The nanobody covered a patch of the Paenibacillus ribosomal protein S18 acetylase RimI where several strands meet a helix and neighboring loops, mixing hydrophobic and charged side chains. All structures and outcomes here were computed, and none was tested at the bench.

Target: MLRLRKPKRDDPLIYKLIVKELIPQSHLQWDQQQILDDLPDRLGEGVTYVETTRGRFMGFIHVFKHQENLVIDMLAVDSRYQGTGIGSKLLEKAEHYGLLKKCRQSVLLSDYGNEQAKRFYLRHGYHIARFLPSVICYEMTKKL

Starting nanobody: EVQLVESGGGLVQAGGSLRLSCVASGINHRLVYAAWYRQPPGNERDWVATIIGFFTGYADSVKGRFTVSRDNAKNTLYLQMNSLEPEDTATYYCWDLLDRIWGQGTLVTVSS

In silico complex, binder last:
């Protein structure tokens, strides 16, 4: 079931997915207590959608509007459910939110070495706008 | 209409510490994806540190001595600089990665 985030129920599970699925894909440093401290405020701005079925927490997406851009801040699907269309469903829901908010394009940063993420966004109509050497990431964009 | 304003620069002795701040002005501007750069006298701007959400990265020359952080409630970016060396003398700039906006800079001078 695709739904809005429920903070008390979902945030511990979102945190686990961040640590499990997003952190290993980054060349950057991170701090566990910093994530725990910041997560409620960060997810409270913009919108977060979750995908759940019968108590199984399968994935989430967090996005926010910045100027005319929908920023895809985080997208993670539990590795047990990857390749089943959940990521596409989450992305499409978030892009629809961007359209309702009158965003003109969607923007994200993808770690240079994360070939799976790059292929995923390319399949959904994103293109590489530039490489950001300081963070070793692609900036990828899609007109909405 | 968005401006980045750095502060906290000054004169400090080698081995000392400073904390720089960067505040974004403007309605509802979140400084979530941001970086610190520095420009030594007579040189180009060099990357120092980056923060993207929960992740941070550092130039090799500052690892272990500098820490980038953010206070979400104040929408303020910080750079804690420890064990300062004369080679750290530069104007330090805040950079908003999403809007690609520079701040005005704050001068740090490290004396021998």
């Amino acid at each position: 079931m695709l739904r809005l985030r429920k903070p008390k129920r979902d945030d511990p599970l979102i945190y686990k997915l961040i640590v499990k699925e997003l952190i290993p894909q980054s060349h950057l440093q991170w701090d566990q207590q910093q994530i725990l401290d910041d997560l409620p405020d960060r997810l409270g701005e913009g919108v977060t959608y979750v995908e759940t079925t019968r108590g199984r927490f399968m994935g989430f997406i967090h996005v926010f509007k910045h100027q005319e851009n929908l920023v895809i801040d985080m997208l993670a699907v539990d590795s047990r459910y990857q390749g089943t269309g959940i990521g596409s469903k989450l992305l499409e829901k978030a892009e629809h939110y961007g359209l309702l908010k009158k965003c003109r394009q969607s923007v994200l940063l993808s770690d240079y070495g994360n070939e799976q993420a790059k292929r995923f966004y390319l399949r959904h109509g994103y293109h590489i706008a530039r490489f950001l050497p300081s963070v070793i990431c692609y900036e990828m964009t899609k007109k909405l | 209409e968005v401006q980045l304003v750095e502060s906290g620069g000054g004169l400090v002795q080698a081995g000392g510490s400073l904390r720089l701040s960067c505040v974004a002005s403007g309605i509802n501007h979140r400084l979530v994806y941001a970086a610190w750069y520095r420009q030594p006298p007579g040189n180009e701007r060099d990357w120092v540190a980056t923060i993207i959400g929960f992740f941070t990265g550092y130039a090799d020359s500052v690892k272990g001595r500098f820490t980038v952080s953010r206070d979400n409630a104040k929408n303020t970016l910080y750079l804690q600089m420890n064990s300062l060396e004369p080679e750290d003398t530069a104007t330090y700039y805040c950079w908003d990665l999403l809007d690609r906006i520079w701040g005005q800079g704050t001068l740090v001078t490290v004396s021998s």

Numbering runs sequentially along each chain, without an antibody scheme. Mutated residues are the binder's, and their contact partners are the target's. Each design was built on the incumbent, the best so far.

The first design was Y33→E + F54→L + T56→K. In CDR1, Y33 had touched V71 and L109 and hydrogen-bonded to D73. In CDR2, F54 had rested on I35, L39, R42 and M74, and T56 had paired backbones with Q29. The design came out behind in the prediction. L54 exchanged L39 for I18 and K56 added a bond to Q34, but E33 put negative charge beside D73, a likely liability.

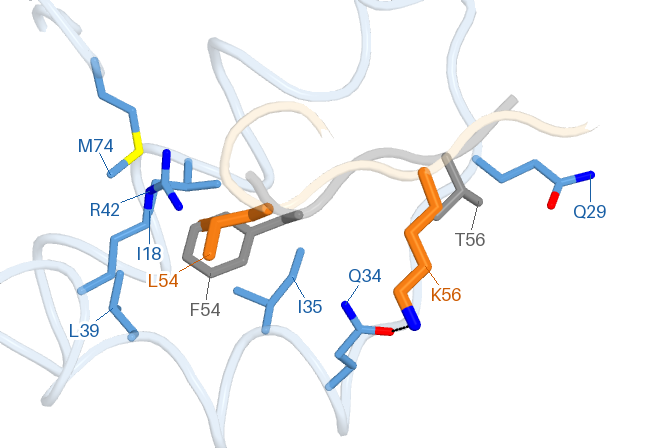
F54→L and T56→K near target Q29, Q34, I35 and M74, with old side chains gray, new ones orange and target residues blue. The close-ups each come from a single predicted structure, whose polar contacts are dashed; the text counts only contacts that most of the models share.

F55→A removed a CDR2 ring lying against I23, S26, L28 and W30. The prediction put this design ahead, making it the incumbent. Alanine kept L28 and W30, and binder F54 now reached W30 too. Perhaps the larger side chain had crowded this loop.

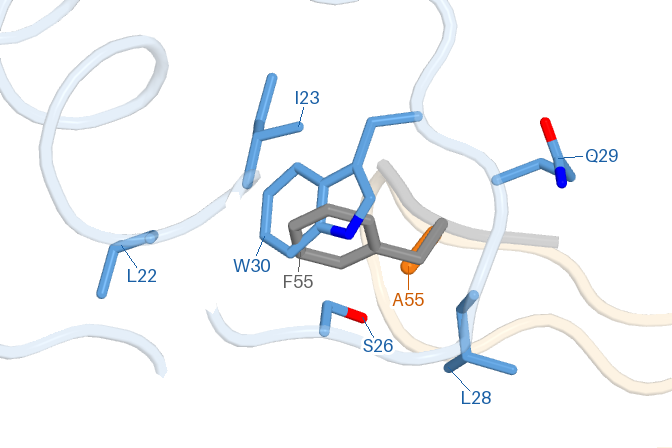
F55→A beside target I23, S26, L28 and W30.

F54→L + L98→F + R100→K paired the helix-facing position with two in CDR3, where L98 had touched H66 and V71, and R100 had sat near R130, salt-bridged to E139. It came out behind. F98 reached V71, V107 and L109, but L54 lost D38 and L39, and K100 lost the bridge. Either loss could have mattered.

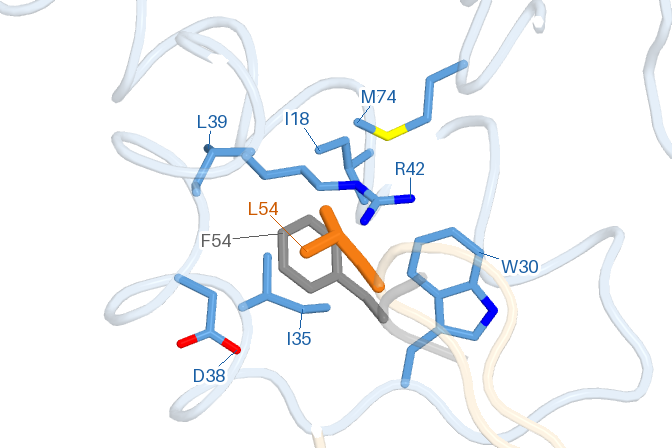
F54→L near target W30, I35, L39 and R42.

L97→I reshaped a CDR3 side chain resting on L109 and L132. The prediction stayed level, and the incumbent remained. I97 traded that packing for a backbone hydrogen bond to R130, apparently an even exchange.

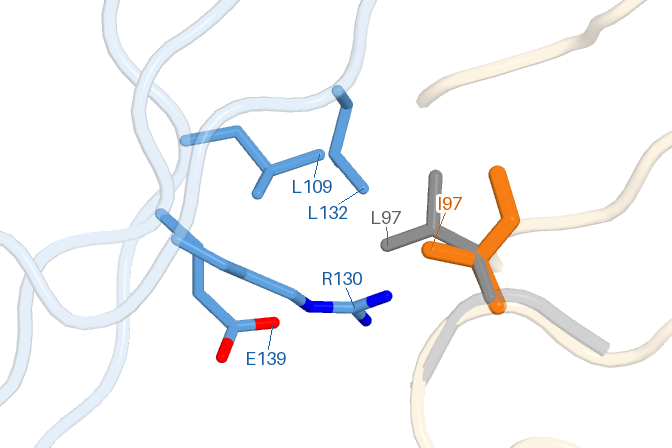
L97→I near target L109, R130 and L132.

Y33→L + L97→T + R100→F altered the partners of V71 and D73, of L109 and L132, and of E139. This design fell far behind. L33 held only L109, T97 kept L132 and bonded to R130 through its backbone, and F100 leaned on R130. Leaving both target acids without these polar partners was probably costly.

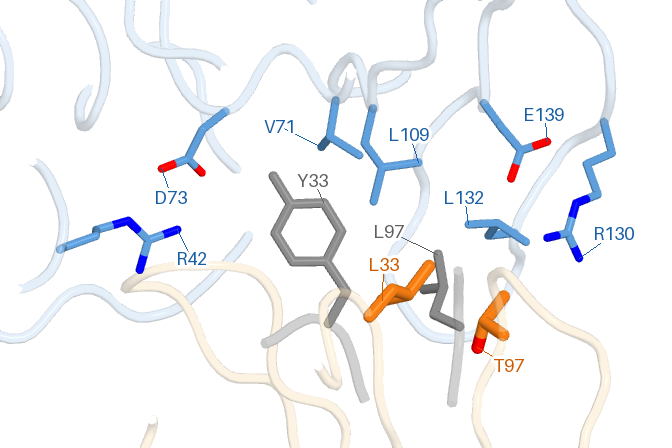
Y33→L and L97→T near target D73, L109 and L132.

L97→I + L98→F + R100→K revisited the residues contacting L109 and L132, H66 and V71, and E139. The combination came out ahead and was carried forward. F98 spread over V71, V107, L108, L109 and E139, K100 kept the salt bridge, and binder Y33 added F64 and D73's backbone. Broader aromatic coverage of the strands plausibly helped, though the same F98 and K100 had lost alongside L54.

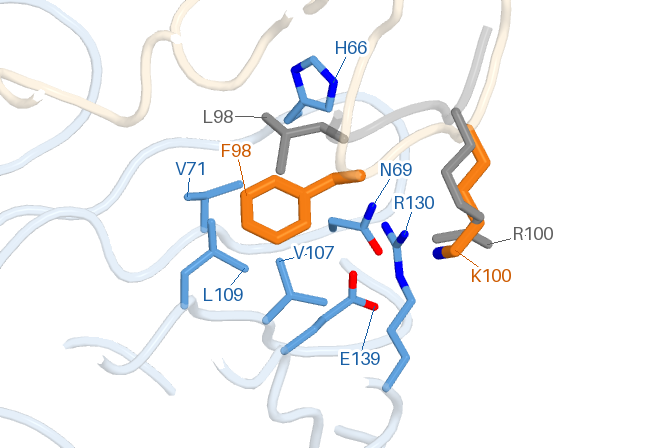
L98→F and R100→K near target V71, V107, L109 and E139.

In N28→G + G53→K + A55→D, CDR1's N28 had paired backbones with Q67, CDR2's G53 had grazed R42 and D73, and A55 had touched L28 and W30. The prediction placed it behind. K53 bonded to R42 and L109, and D55 to S26, but G28 lost its pairing and D55 approached the like-charged D111. Those costs may have outweighed the new bonds.

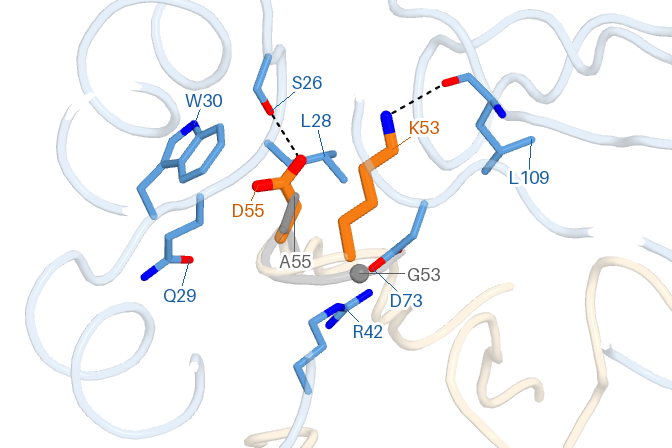
A55→D and G53→K near target S26, W30, R42 and L109.

Y33→R + T50→S + I52→S replaced the tyrosine at D73 and two CDR2 residues touching V135, with I52 also on L28 and L109. It finished far behind. R33 salt-bridged D73 but sat near the positive R42, S50 bonded to S134's backbone, and S52 made only glancing contact. Polar bonds seemed a poor substitute for hydrophobic packing.

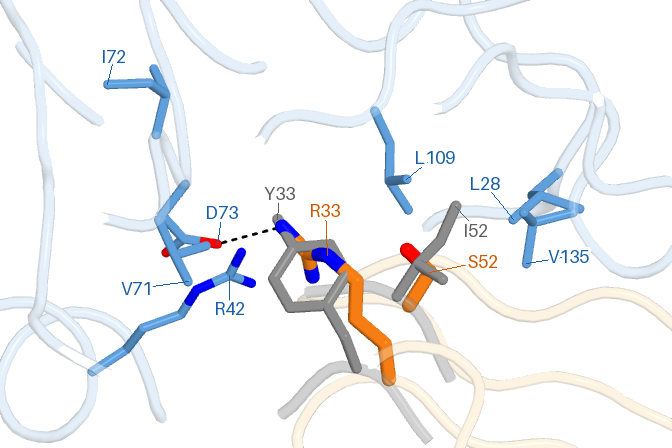
Y33→R and I52→S near target R42, D73, L109 and V135.

F54→L alone changed the ring nestled among W30, I35, L39, R42 and M74. It roughly tied with the incumbent and was not kept. Leucine retained all but L39, suggesting that an aliphatic side chain could serve here.

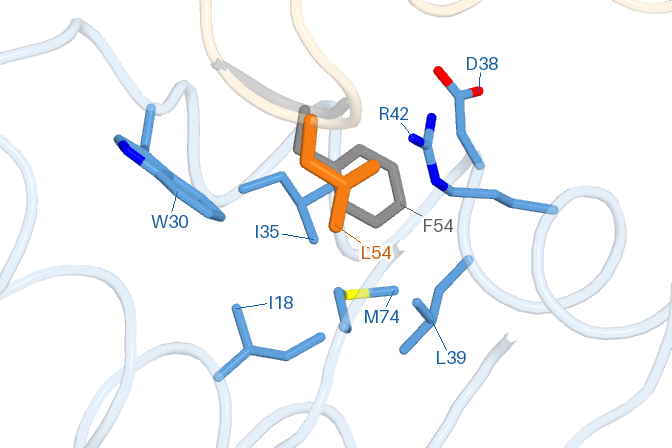
F54→L among target W30, I35, L39 and M74.

Y33→R + T56→M replaced the tyrosine spanning F64, V71, L109 and D73, and the threonine paired with Q29. This came out behind. M56 preserved the backbone pairing, while R33 kept L109 and bridged to E139. That bridge probably could not repay the tyrosine's other contacts.

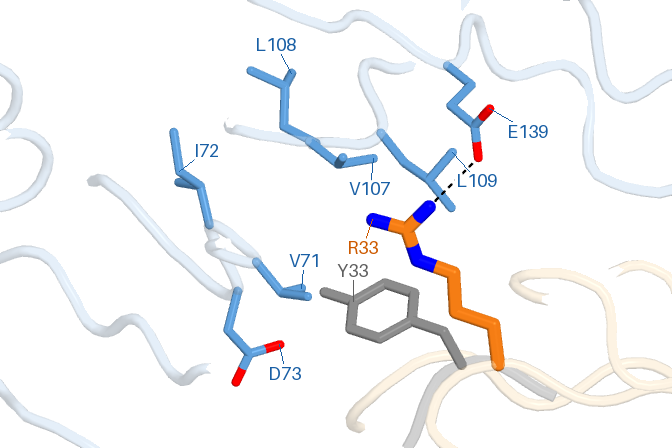
Y33→R near target V71, D73, L109 and E139.

D96→G + D99→G stripped CDR3 aspartates that both hydrogen-bonded to H66, with D99 also touching Q67. The design landed far behind in the prediction. G96 had no lasting contact and G99 only brushed the target. Lost bonds and a floppier loop could both have contributed.

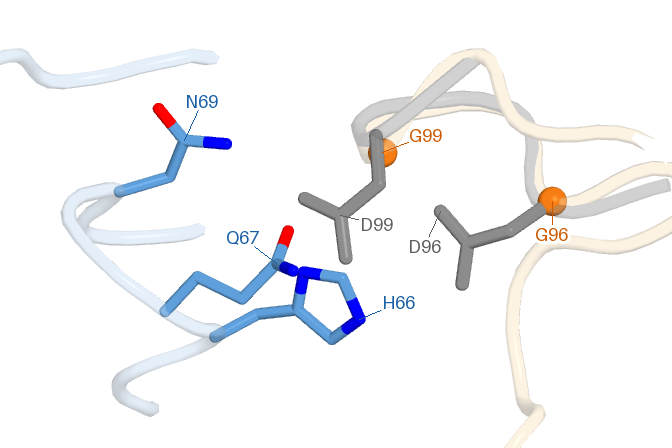
D96→G and D99→G near target H66, Q67 and N69.

G53→L + D99→N changed the glycine skimming R42 and D73 and the aspartate at H66 and Q67. It came out behind. L53 packed against W30, D73 and M74, and N99 kept its predecessor's partners while adding N69. These richer contacts did not explain the result.

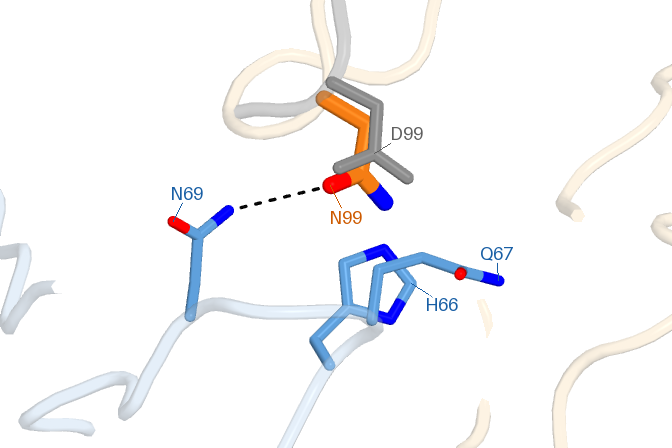
D99→N beside target H66, Q67 and N69.

Y33→D changed only the tyrosine that lay over F64, V71 and L109 and bonded to D73. The prediction put it far behind. D33 gained a salt bridge to R42 but lost all that packing and faced D73's like charge. The site evidently suited a large, neutral hydrogen-bond donor much better.

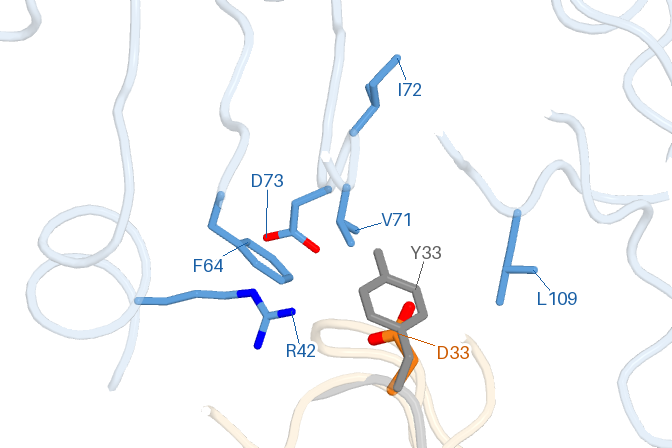
Y33→D near target R42, F64, V71 and D73.

G57→P + D99→S swapped a CDR2 glycine grazing L28 and the aspartate at H66 and Q67. This design came out ahead and became the incumbent. P57 settled on L28, while S99 made little contact. Elsewhere, binder W95, D96 and I97 gained packing on R130, H66 and L109, respectively, and T56 lost its pairing with Q29. Proline may have steadied the loop, but neither mutation was tested alone.

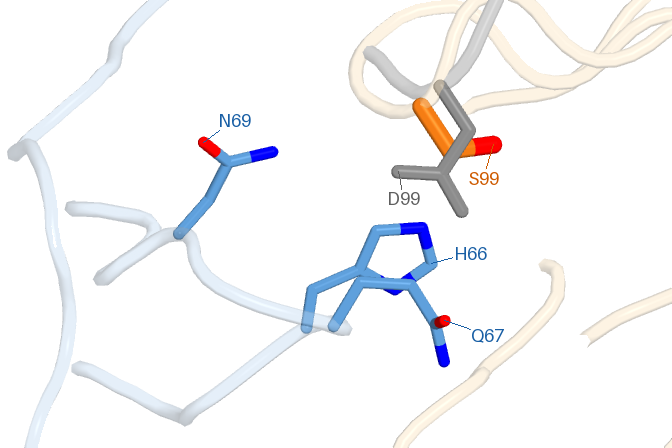
D99→S near target H66, Q67 and N69.

I27→K replaced a CDR1 residue at the fringe of Q67. The prediction hardly moved, so the incumbent stayed. K27 bonded to Q67 through its backbone, suggesting little role for the side chain.

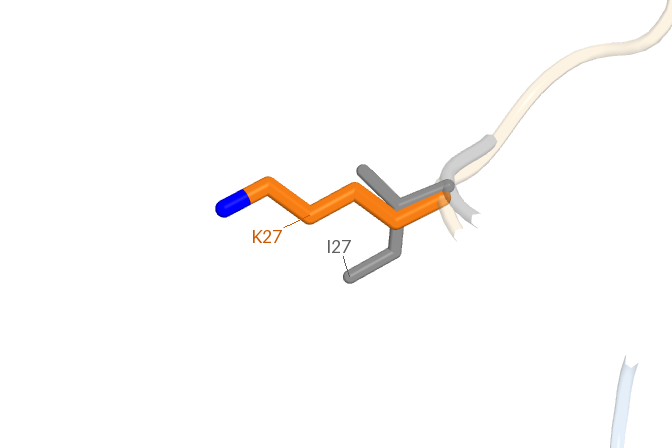
I27→K, with no target residue near enough to draw.

R30→K + Y33→E changed CDR1's arginine, which touched E45 and F64 near R42, and the tyrosine bonded to D73. It came out behind. K30 bridged to E45 and kept the backbone bond to H66, while E33 bridged to R42 but faced D73. Losing the tyrosine was again the likely problem.

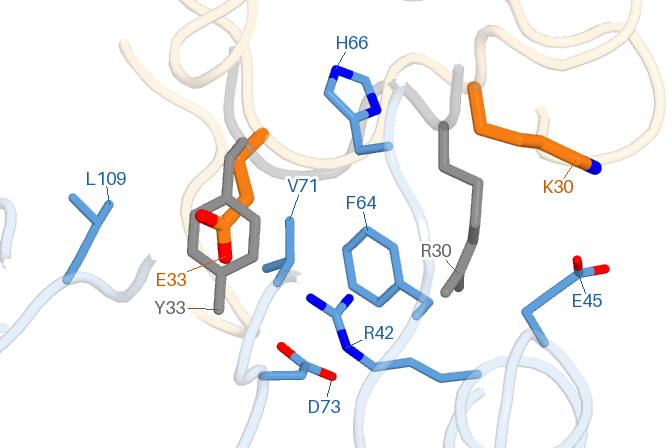
Y33→E and R30→K near target R42, E45, F64 and D73.

The best design overall carried F55→A + G57→P + L97→I + L98→F + D99→S + R100→K. It came out far ahead of the start, with a confidently predicted interface.

Its sequence: EVQLVESGGGLVQAGGSLRLSCVASGINHRLVYAAWYRQPPGNERDWVATIIGFATPYADSVKGRFTVSRDNAKNTLYLQMNSLEPEDTATYYCWDIFSKIWGQGTLVTVSS

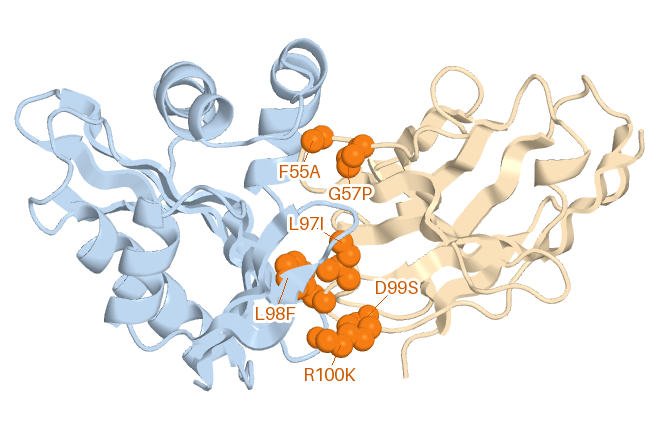
The final complex, with the target pale blue, the binder pale orange and changed side chains as orange spheres.

Against this target, the predictions favored tyrosine at binder position 33, covering F64, V71 and L109 while bonding to D73. Every design replacing it fell behind, even with new salt bridges, and acids there were especially poorly matched. In CDR2, they favored a hydrophobic residue at 54 against W30, I35 and M74, a small alanine at 55, and proline at 57 in combination with serine at 99.

The leading CDR3 had D96 bonded to H66, an aliphatic residue at 97, phenylalanine at 98 across the strands, and a positive charge at 100 for E139. With weaker support, since these changes were never isolated, the predictions argued against enlarging G53, trading the binder's T50 and I52 for serines, or putting glycines at 96 and 99 together.